# Side-chain edits in a nanobody against a Moritella HPt domain

The target is an HPt domain-containing protein from Moritella, and the sequence used may be a single domain of it. Its site is almost entirely helical, with a hydrophobic patch beside a polar surface of serines, a histidine and charged residues.

Target sequence: MESTIINESVFSQLLVDVGEEMLPALVAVFNEETTERISDLQNLMVNIDNNKVAQSCHSIKSSAGTYGALIVQQHAEELEVMAKSNSTGEVQLKLPLLISSLQDAINALALRCD

Starting nanobody: EVQLVESGGGLVKPGGSLRLSCAASGFTFILFQMAWFRQAPGKEREFVSAINVKGSTYYADSVKGRFTISRDNAKNSLYLQMNSLRAEDTAVYYCARSAAFFGPIDEEDYEYWGQGTLVTVSS

The predicted pose of the binder on its target:
Amino acid sequence: MESTIINESVFSQLLVDVGEEMLPALVAVFNEETTERISDLQNLMVNIDNNKVAQSCHSIKSSAGTYGALIVQQHAEELEVMAKSNSTGEVQLKLPLLISSLQDAINALALRCD
Amino acid sequence: EVQLVESGGGLVKPGGSLRLSCAASGFTFILFQMAWFRQAPGKEREFVSAINVKGSTYYADSVKGRFTISRDNAKNSLYLQMNSLRAEDTAVYYCARSAAFFGPIDEEDYEYWGQGTLVTVSS
């Protein structure tokens, strides 16, 4: 399966940058913070607040890019644009896609620690 | 819970120096890019300096050569050494933690902020 949820080149560079011994800490940090972001997004699905969606997506975009979670990064960027345009219907439709991709990234990184 | 607590602000004459500190807790400090921002009365908050996980530093043009950012990962602390202070450096200075580990200097990339410490440069 060559199409991966985590870009190998980006993630390998991250490990070089922080030190390969930090892999368990990197995965733990990603899991903890991404789980909290998923919870926040699920709450936003109940009553859309475009400003909060845009802020959350901006933070997710930056974090995902660092880890090489490029599918997450793309979804977050698209959603940030939609939220800033007050396109609430599109935001409502796309939030589940971002949430699903975040969960996929958590699962993919967990496998790297086995 | 992420907490950032700034200290070291005060009143200083032009040409003087101050060292700001930021005590961090509730997260794995060594893995995160940290930054200083400032907000002068009546102005928008602006970027001052950042330091990433590798120790690479970034400075706003207005402070380059006068300010030095540093971090002590063993003490979970971020510092800003401010030399050759000018009246226009008067502001509340904020410590901030990035949502990403590297690279971003935009205010929108910082999710966690301290309460701020006031620096006043006046005769």

All structures and binding outcomes here are computed predictions, not laboratory measurements. Residues are numbered sequentially along each chain, without an antibody scheme. Each mutant is made from the baseline, the best design so far, and its edits carry forward only where stated.

## CDR3 along the target helices

The first edit, E111D, shortens a binder glutamate that forms a salt bridge with target Arg37 and a hydrogen bond with Ser59. Given this edit, the model expects diminished binding. Asp111 keeps the salt bridge but loses Ser59 and lies near target Glu33. The shorter side chain probably cannot reach both partners.

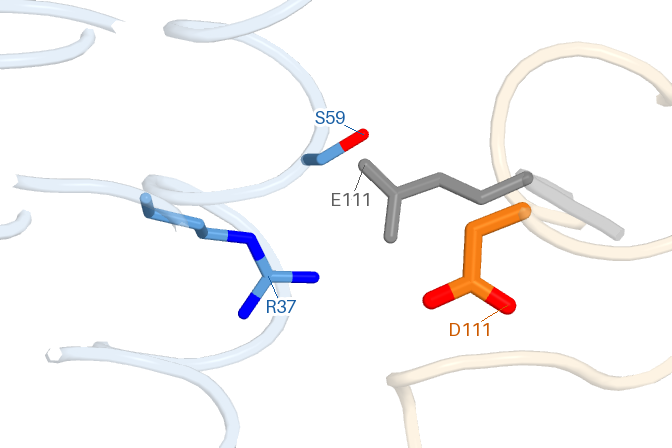
E111D, with the old side chain in gray, the new one in orange, and target Arg37 and Ser59 in blue. Each close-up shows one of several predicted models, with close polar atoms joined by dashes; the description keeps to bonds found in a majority of the models.

A99P/A100S/D106E changes two alanines, resting on target Ser59 and Ser62 respectively, and an aspartate with no lasting contact. The edits leave the predicted hold far looser. The mutant cannot be placed reliably on the target, so contacts offer no explanation.

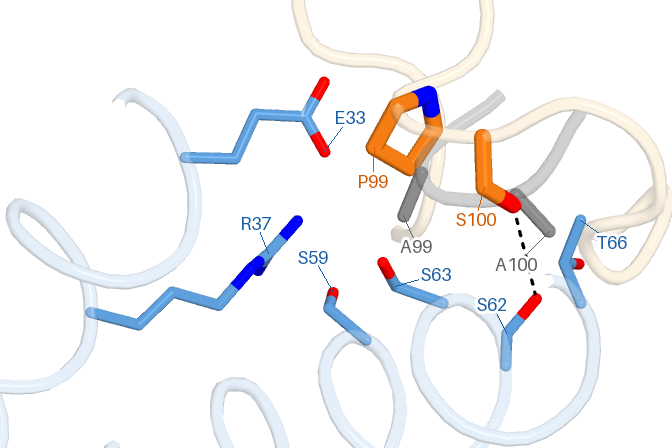
A99P and A100S near target Ser59, Ser62 and Ser63.

F101P replaces a ring lying against target Leu26, Val29, Thr66 and Tyr67. The computed result is a probable gain in affinity, and this mutant becomes the baseline. Pro101 meets target Leu14 and Thr66, while binder Asp109 loses its hydrogen bond to Ser62. Proline may restrain the loop in a shape that suits the site.

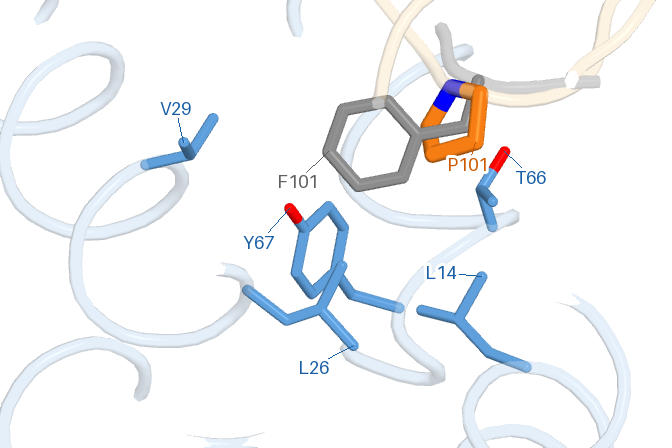
F101P with target Leu14, Leu26, Val29, Thr66 and Tyr67.

T28V/R97K alters a CDR1 threonine touching target Val29 and a CDR3 arginine paired with target Glu33. The model expects greatly diminished binding. Both contacts survive, but binder Ala99 and Glu111 no longer press against Ser59. This suggests a shift in CDR3, though neither edit is isolated.

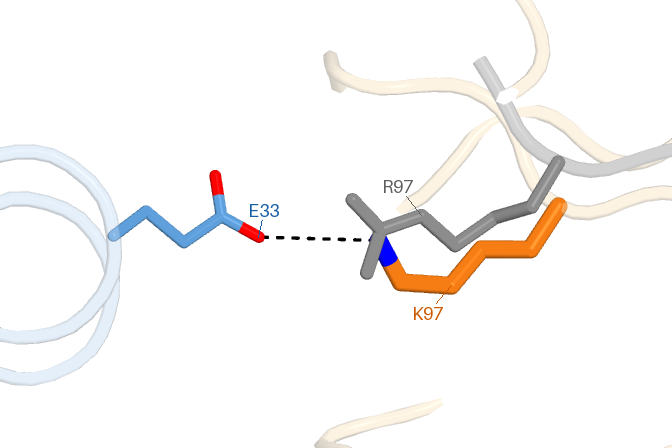
R97K beside target Glu33.

## Around target His58 and the serines

T28D/D109Y puts a charge on the residue touching target Val29 and replaces the CDR3 aspartate hydrogen-bonded to target His58. The pair leaves the modelled hold much looser. No dependable bound structure emerges, so the cause is unclear.

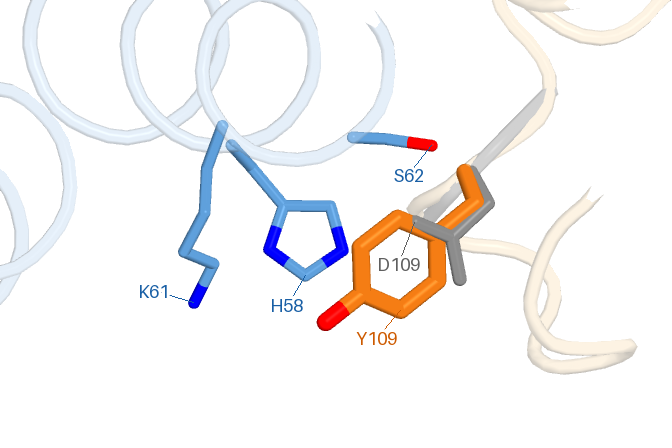
D109Y laid onto the earlier design's pose, with target His58, Lys61 and Ser62.

The next mutant carries D109Y alone, replacing the same partner of His58. The prediction is a probable loss in affinity. Tyr109 lies against target His58 and Ser62 without the hydrogen bond, and packing is apparently a poor substitute. The larger loss in the double mutant suggests that T28D adds its own cost.

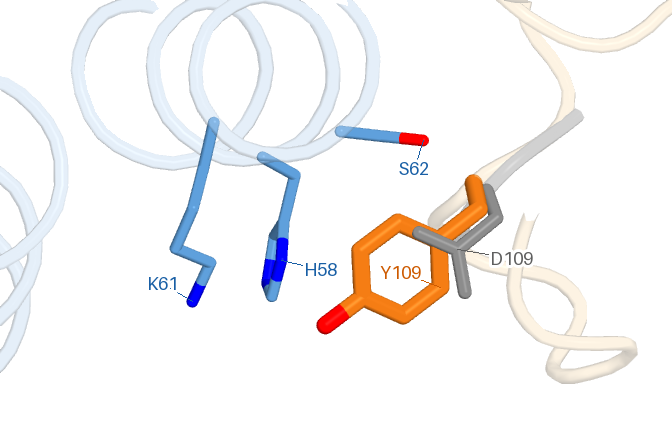
D109Y with target His58, Lys61 and Ser62.

F102W/D109G enlarges a CDR3 ring touching target Leu14 and Asp17 and removes the side chain bonded to His58. Binding is expected to fall sharply. Trp102 keeps those neighbors and adds Thr66, while Gly109 only grazes His58 and Ser62. The missing hydrogen bond plausibly contributes, but the tryptophan's share is unknown.

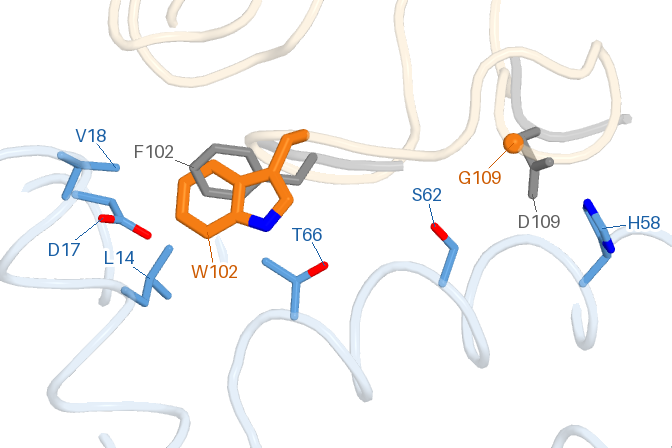
F102W/D109G with target Leu14, Asp17, His58, Ser62 and Thr66.

A99F puts a ring where a methyl group meets target Ser59. It leaves the predicted hold far looser. Phe99 spreads across Ser59, Ser62 and Ser63, while binder Phe32 parts from Glu33 and Pro101 trades Thr66 for Val18. The added bulk seems to push other binder residues out of position.

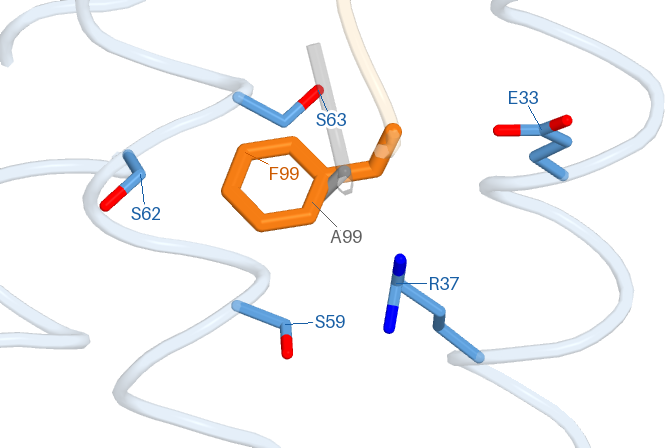
A99F with target Glu33, Ser59, Ser62 and Ser63.

P104G/I105V/Y110F changes CDR3 residues of which only Pro104 even brushes the target, at Ser62. The model points to a gain in affinity, and all three edits enter the baseline. None of the new residues keeps a stable contact, so the interface does not explain the gain. An effect on loop conformation is possible.

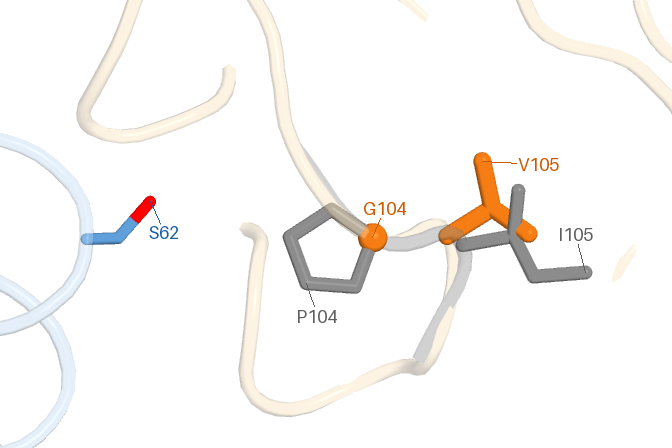
P104G and I105V with target Ser62.

S56N/A100S/E108R alters a CDR2 serine with no regular partner, an alanine skimming target Ser62, Ser63 and Thr66, and a glutamate against target His58. Given these edits, the model expects much weaker binding. Asn56 stays free, Ser100 hydrogen-bonds to Ser62, and Arg108 pairs with target Glu80 but lies near Lys84. Repulsion from that lysine may outweigh the new bonds.

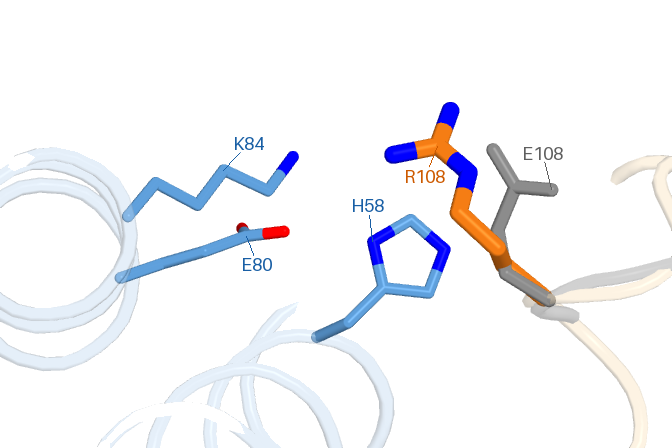
E108R with target His58, Glu80 and Lys84.

A100S alone adds a hydroxyl to that lightly engaged alanine. It leaves the predicted hold about as it was, and the baseline keeps Ala100. The hydrogen bond to target Ser62 forms again, perhaps only repaying the cost of shedding water. The preceding loss therefore more likely involves E108R or S56N.

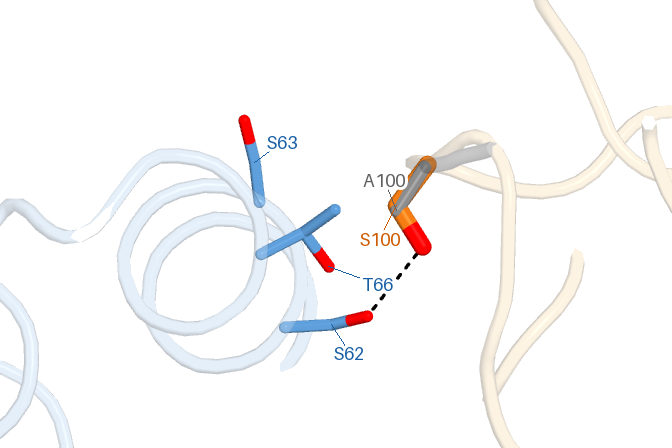
A100S with target Ser62, Ser63 and Thr66.

## The hydrophobic patch and its polar neighbors

L31F/A99P edits the CDR1 leucine covering target Val18, Met22, Ala25, Leu26 and Val29, along with the alanine on Ser59. The prediction is a probable gain in affinity, and both edits join the baseline. Both positions keep their partners, while binder Ala100 settles on Ser62 and Phe102 leaves Asp17. The ring may fill the patch better, or proline may stiffen CDR3. A99P also appeared in an unfavorable mutant, so a group's outcome says little about each member.

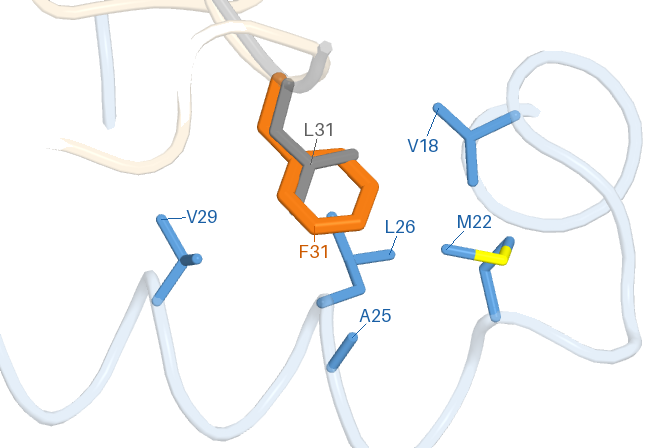
L31F with target Val18, Met22, Ala25, Leu26 and Val29.

E111H replaces the glutamate that links target Arg37 and Ser59 and sits near Glu33. The model expects greatly diminished binding. His111 still hydrogen-bonds to Ser59 but forms no salt bridge. Together with E111D, this suggests that the position needs both negative charge and reach.

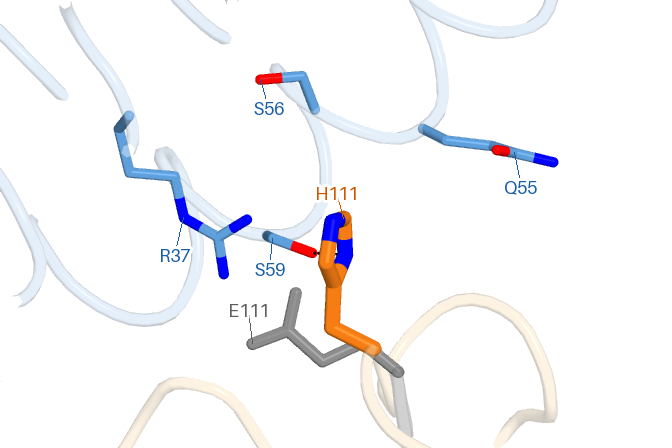
E111H with target Arg37, Gln55, Ser56 and Ser59.

F32L swaps the CDR1 ring lying on target Val29 and Glu33 for a branched side chain. It leaves the computed hold far looser. Leu32 makes no persistent contact, implying that hydrophobicity is insufficient here without the ring's length and flat face.

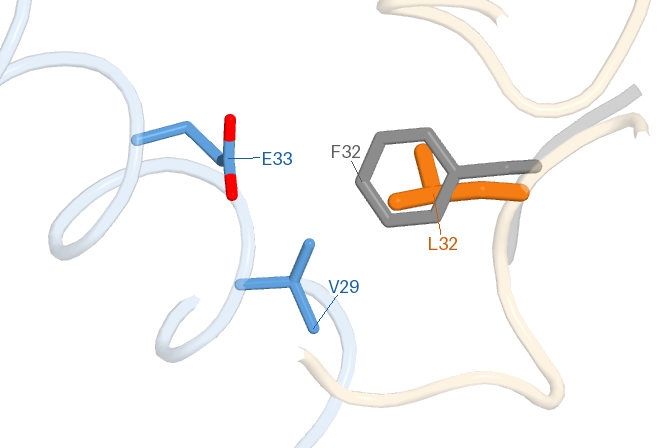
F32L with target Val29 and Glu33.

F31L/V53L/D109T changes the ring on the hydrophobic patch, a CDR2 valine touching target Val18, and the aspartate bonded to His58. The modelled result is a large loss in affinity. Leu53 keeps Val18, Leu31 misses it, and Thr109 hardly reaches His58. The lost hydrogen bond and thinner coverage of the patch may both contribute.

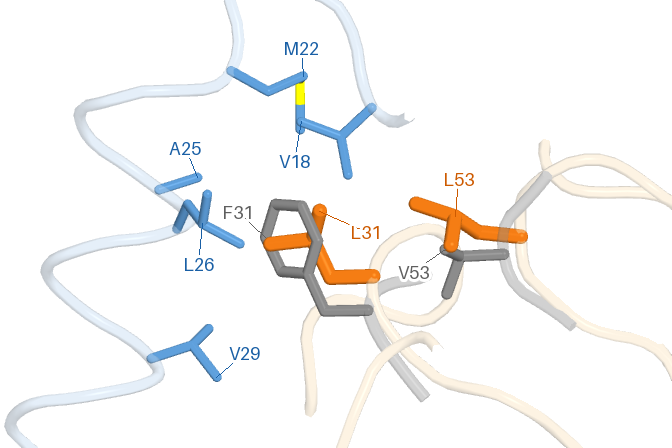
F31L and V53L with target Val18, Met22, Leu26 and Val29.

F31Y/F102Y/E111Q adds hydroxyls to the rings on the patch and on target Thr66, and neutralizes the glutamate linking Arg37 and Ser59. Much weaker binding is expected. Tyr31 loses Val18, Tyr102 gains a hydrogen bond to target Asp17, and Gln111 holds only a hydrogen bond to Arg37. Losing the glutamate is a likely cause, though the tyrosines may also matter.

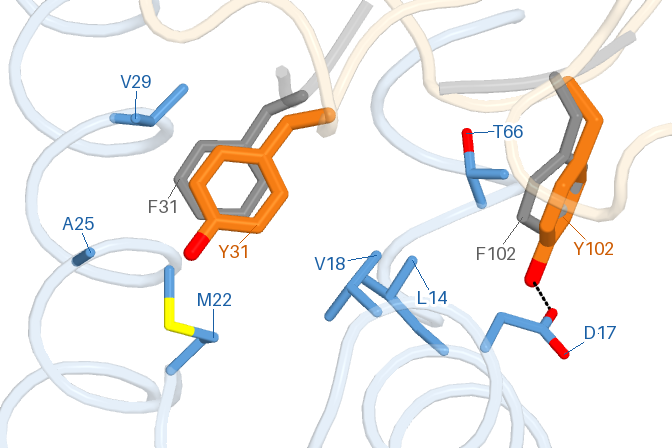
F31Y and F102Y with target Leu14, Asp17, Val18, Val29 and Thr66.

D109F exchanges the aspartate bonded to target His58 for a nonpolar ring. It leaves the predicted hold looser. Phe109 gives up His58 and leans on Ser62, which binder Ala100 releases. As with tyrosine, packing appears unable to replace the hydrogen bond.

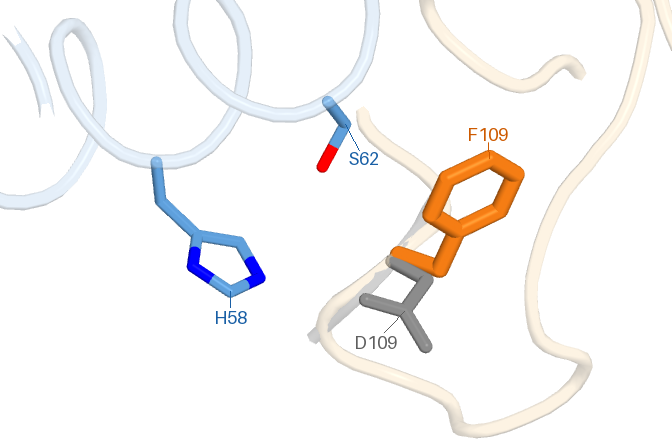
D109F with target His58 and Ser62.

F31Y/V53M/R97N alters the ring on the patch, the valine on target Val18, and the arginine paired with target Glu33. The prediction is a large drop in affinity. Met53 reaches Val18 and Met22, both of which Tyr31 loses. Asn97 disengages, and binder Lys54 trades its salt bridge with Asp17 for a hydrogen bond to that residue's backbone. The lost charge pairs are a plausible cause, but no edit is isolated.

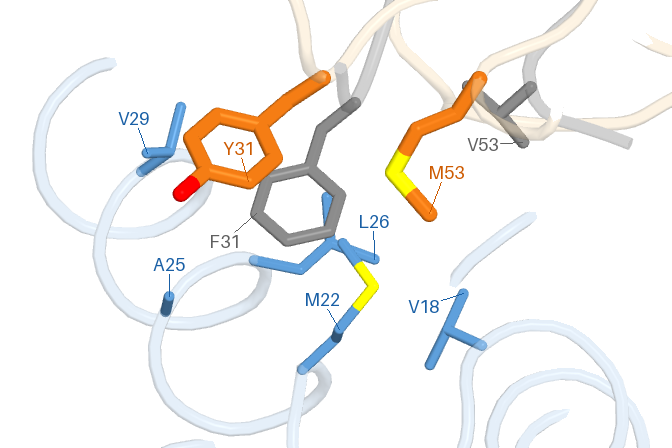
F31Y and V53M with target Val18, Met22, Ala25, Leu26 and Val29.

## The whole interface

The best design carries L31F/A99P/F101P/P104G/I105V/Y110F. It is predicted to bind far better than the starting nanobody, and its interface is modelled with confidence.

Final sequence: EVQLVESGGGLVKPGGSLRLSCAASGFTFIFFQMAWFRQAPGKEREFVSAINVKGSTYYADSVKGRFTISRDNAKNSLYLQMNSLRAEDTAVYYCARSPAPFGGVDEEDFEYWGQGTLVTVSS

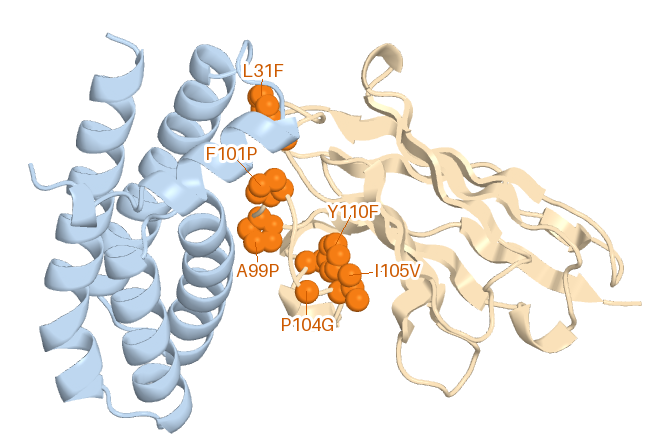
The final complex, with the target in pale blue, the binder in pale orange, and side chains that differ from the start as orange spheres.

The predictions favor nonpolar cover for the target patch from Val18 to Val29, supplied by binder Phe31, Phe32 and Val53. The evidence for a ring is clearest at position 32. Tyrosine at 31 covers less of the patch, although it appears only alongside other edits.

On the polar surface, they favor binder Glu111 to span target Arg37 and Ser59, and Asp109 to hydrogen-bond with His58. Binder Arg97 and Lys54 pair with target Glu33 and Asp17 and seem worth keeping, on less direct evidence. In CDR3, compact residues at 99 to 101 are preferred, with Pro101 the one gain traced to a single edit.

The modelled results argue against bulk at binder position 99, leucine at 32, rings at 109, and a shorter or uncharged side chain at 111. They also favor preserving existing polar pairs over adding contacts, since a new hydrogen bond or a larger side chain does not reliably improve predicted binding.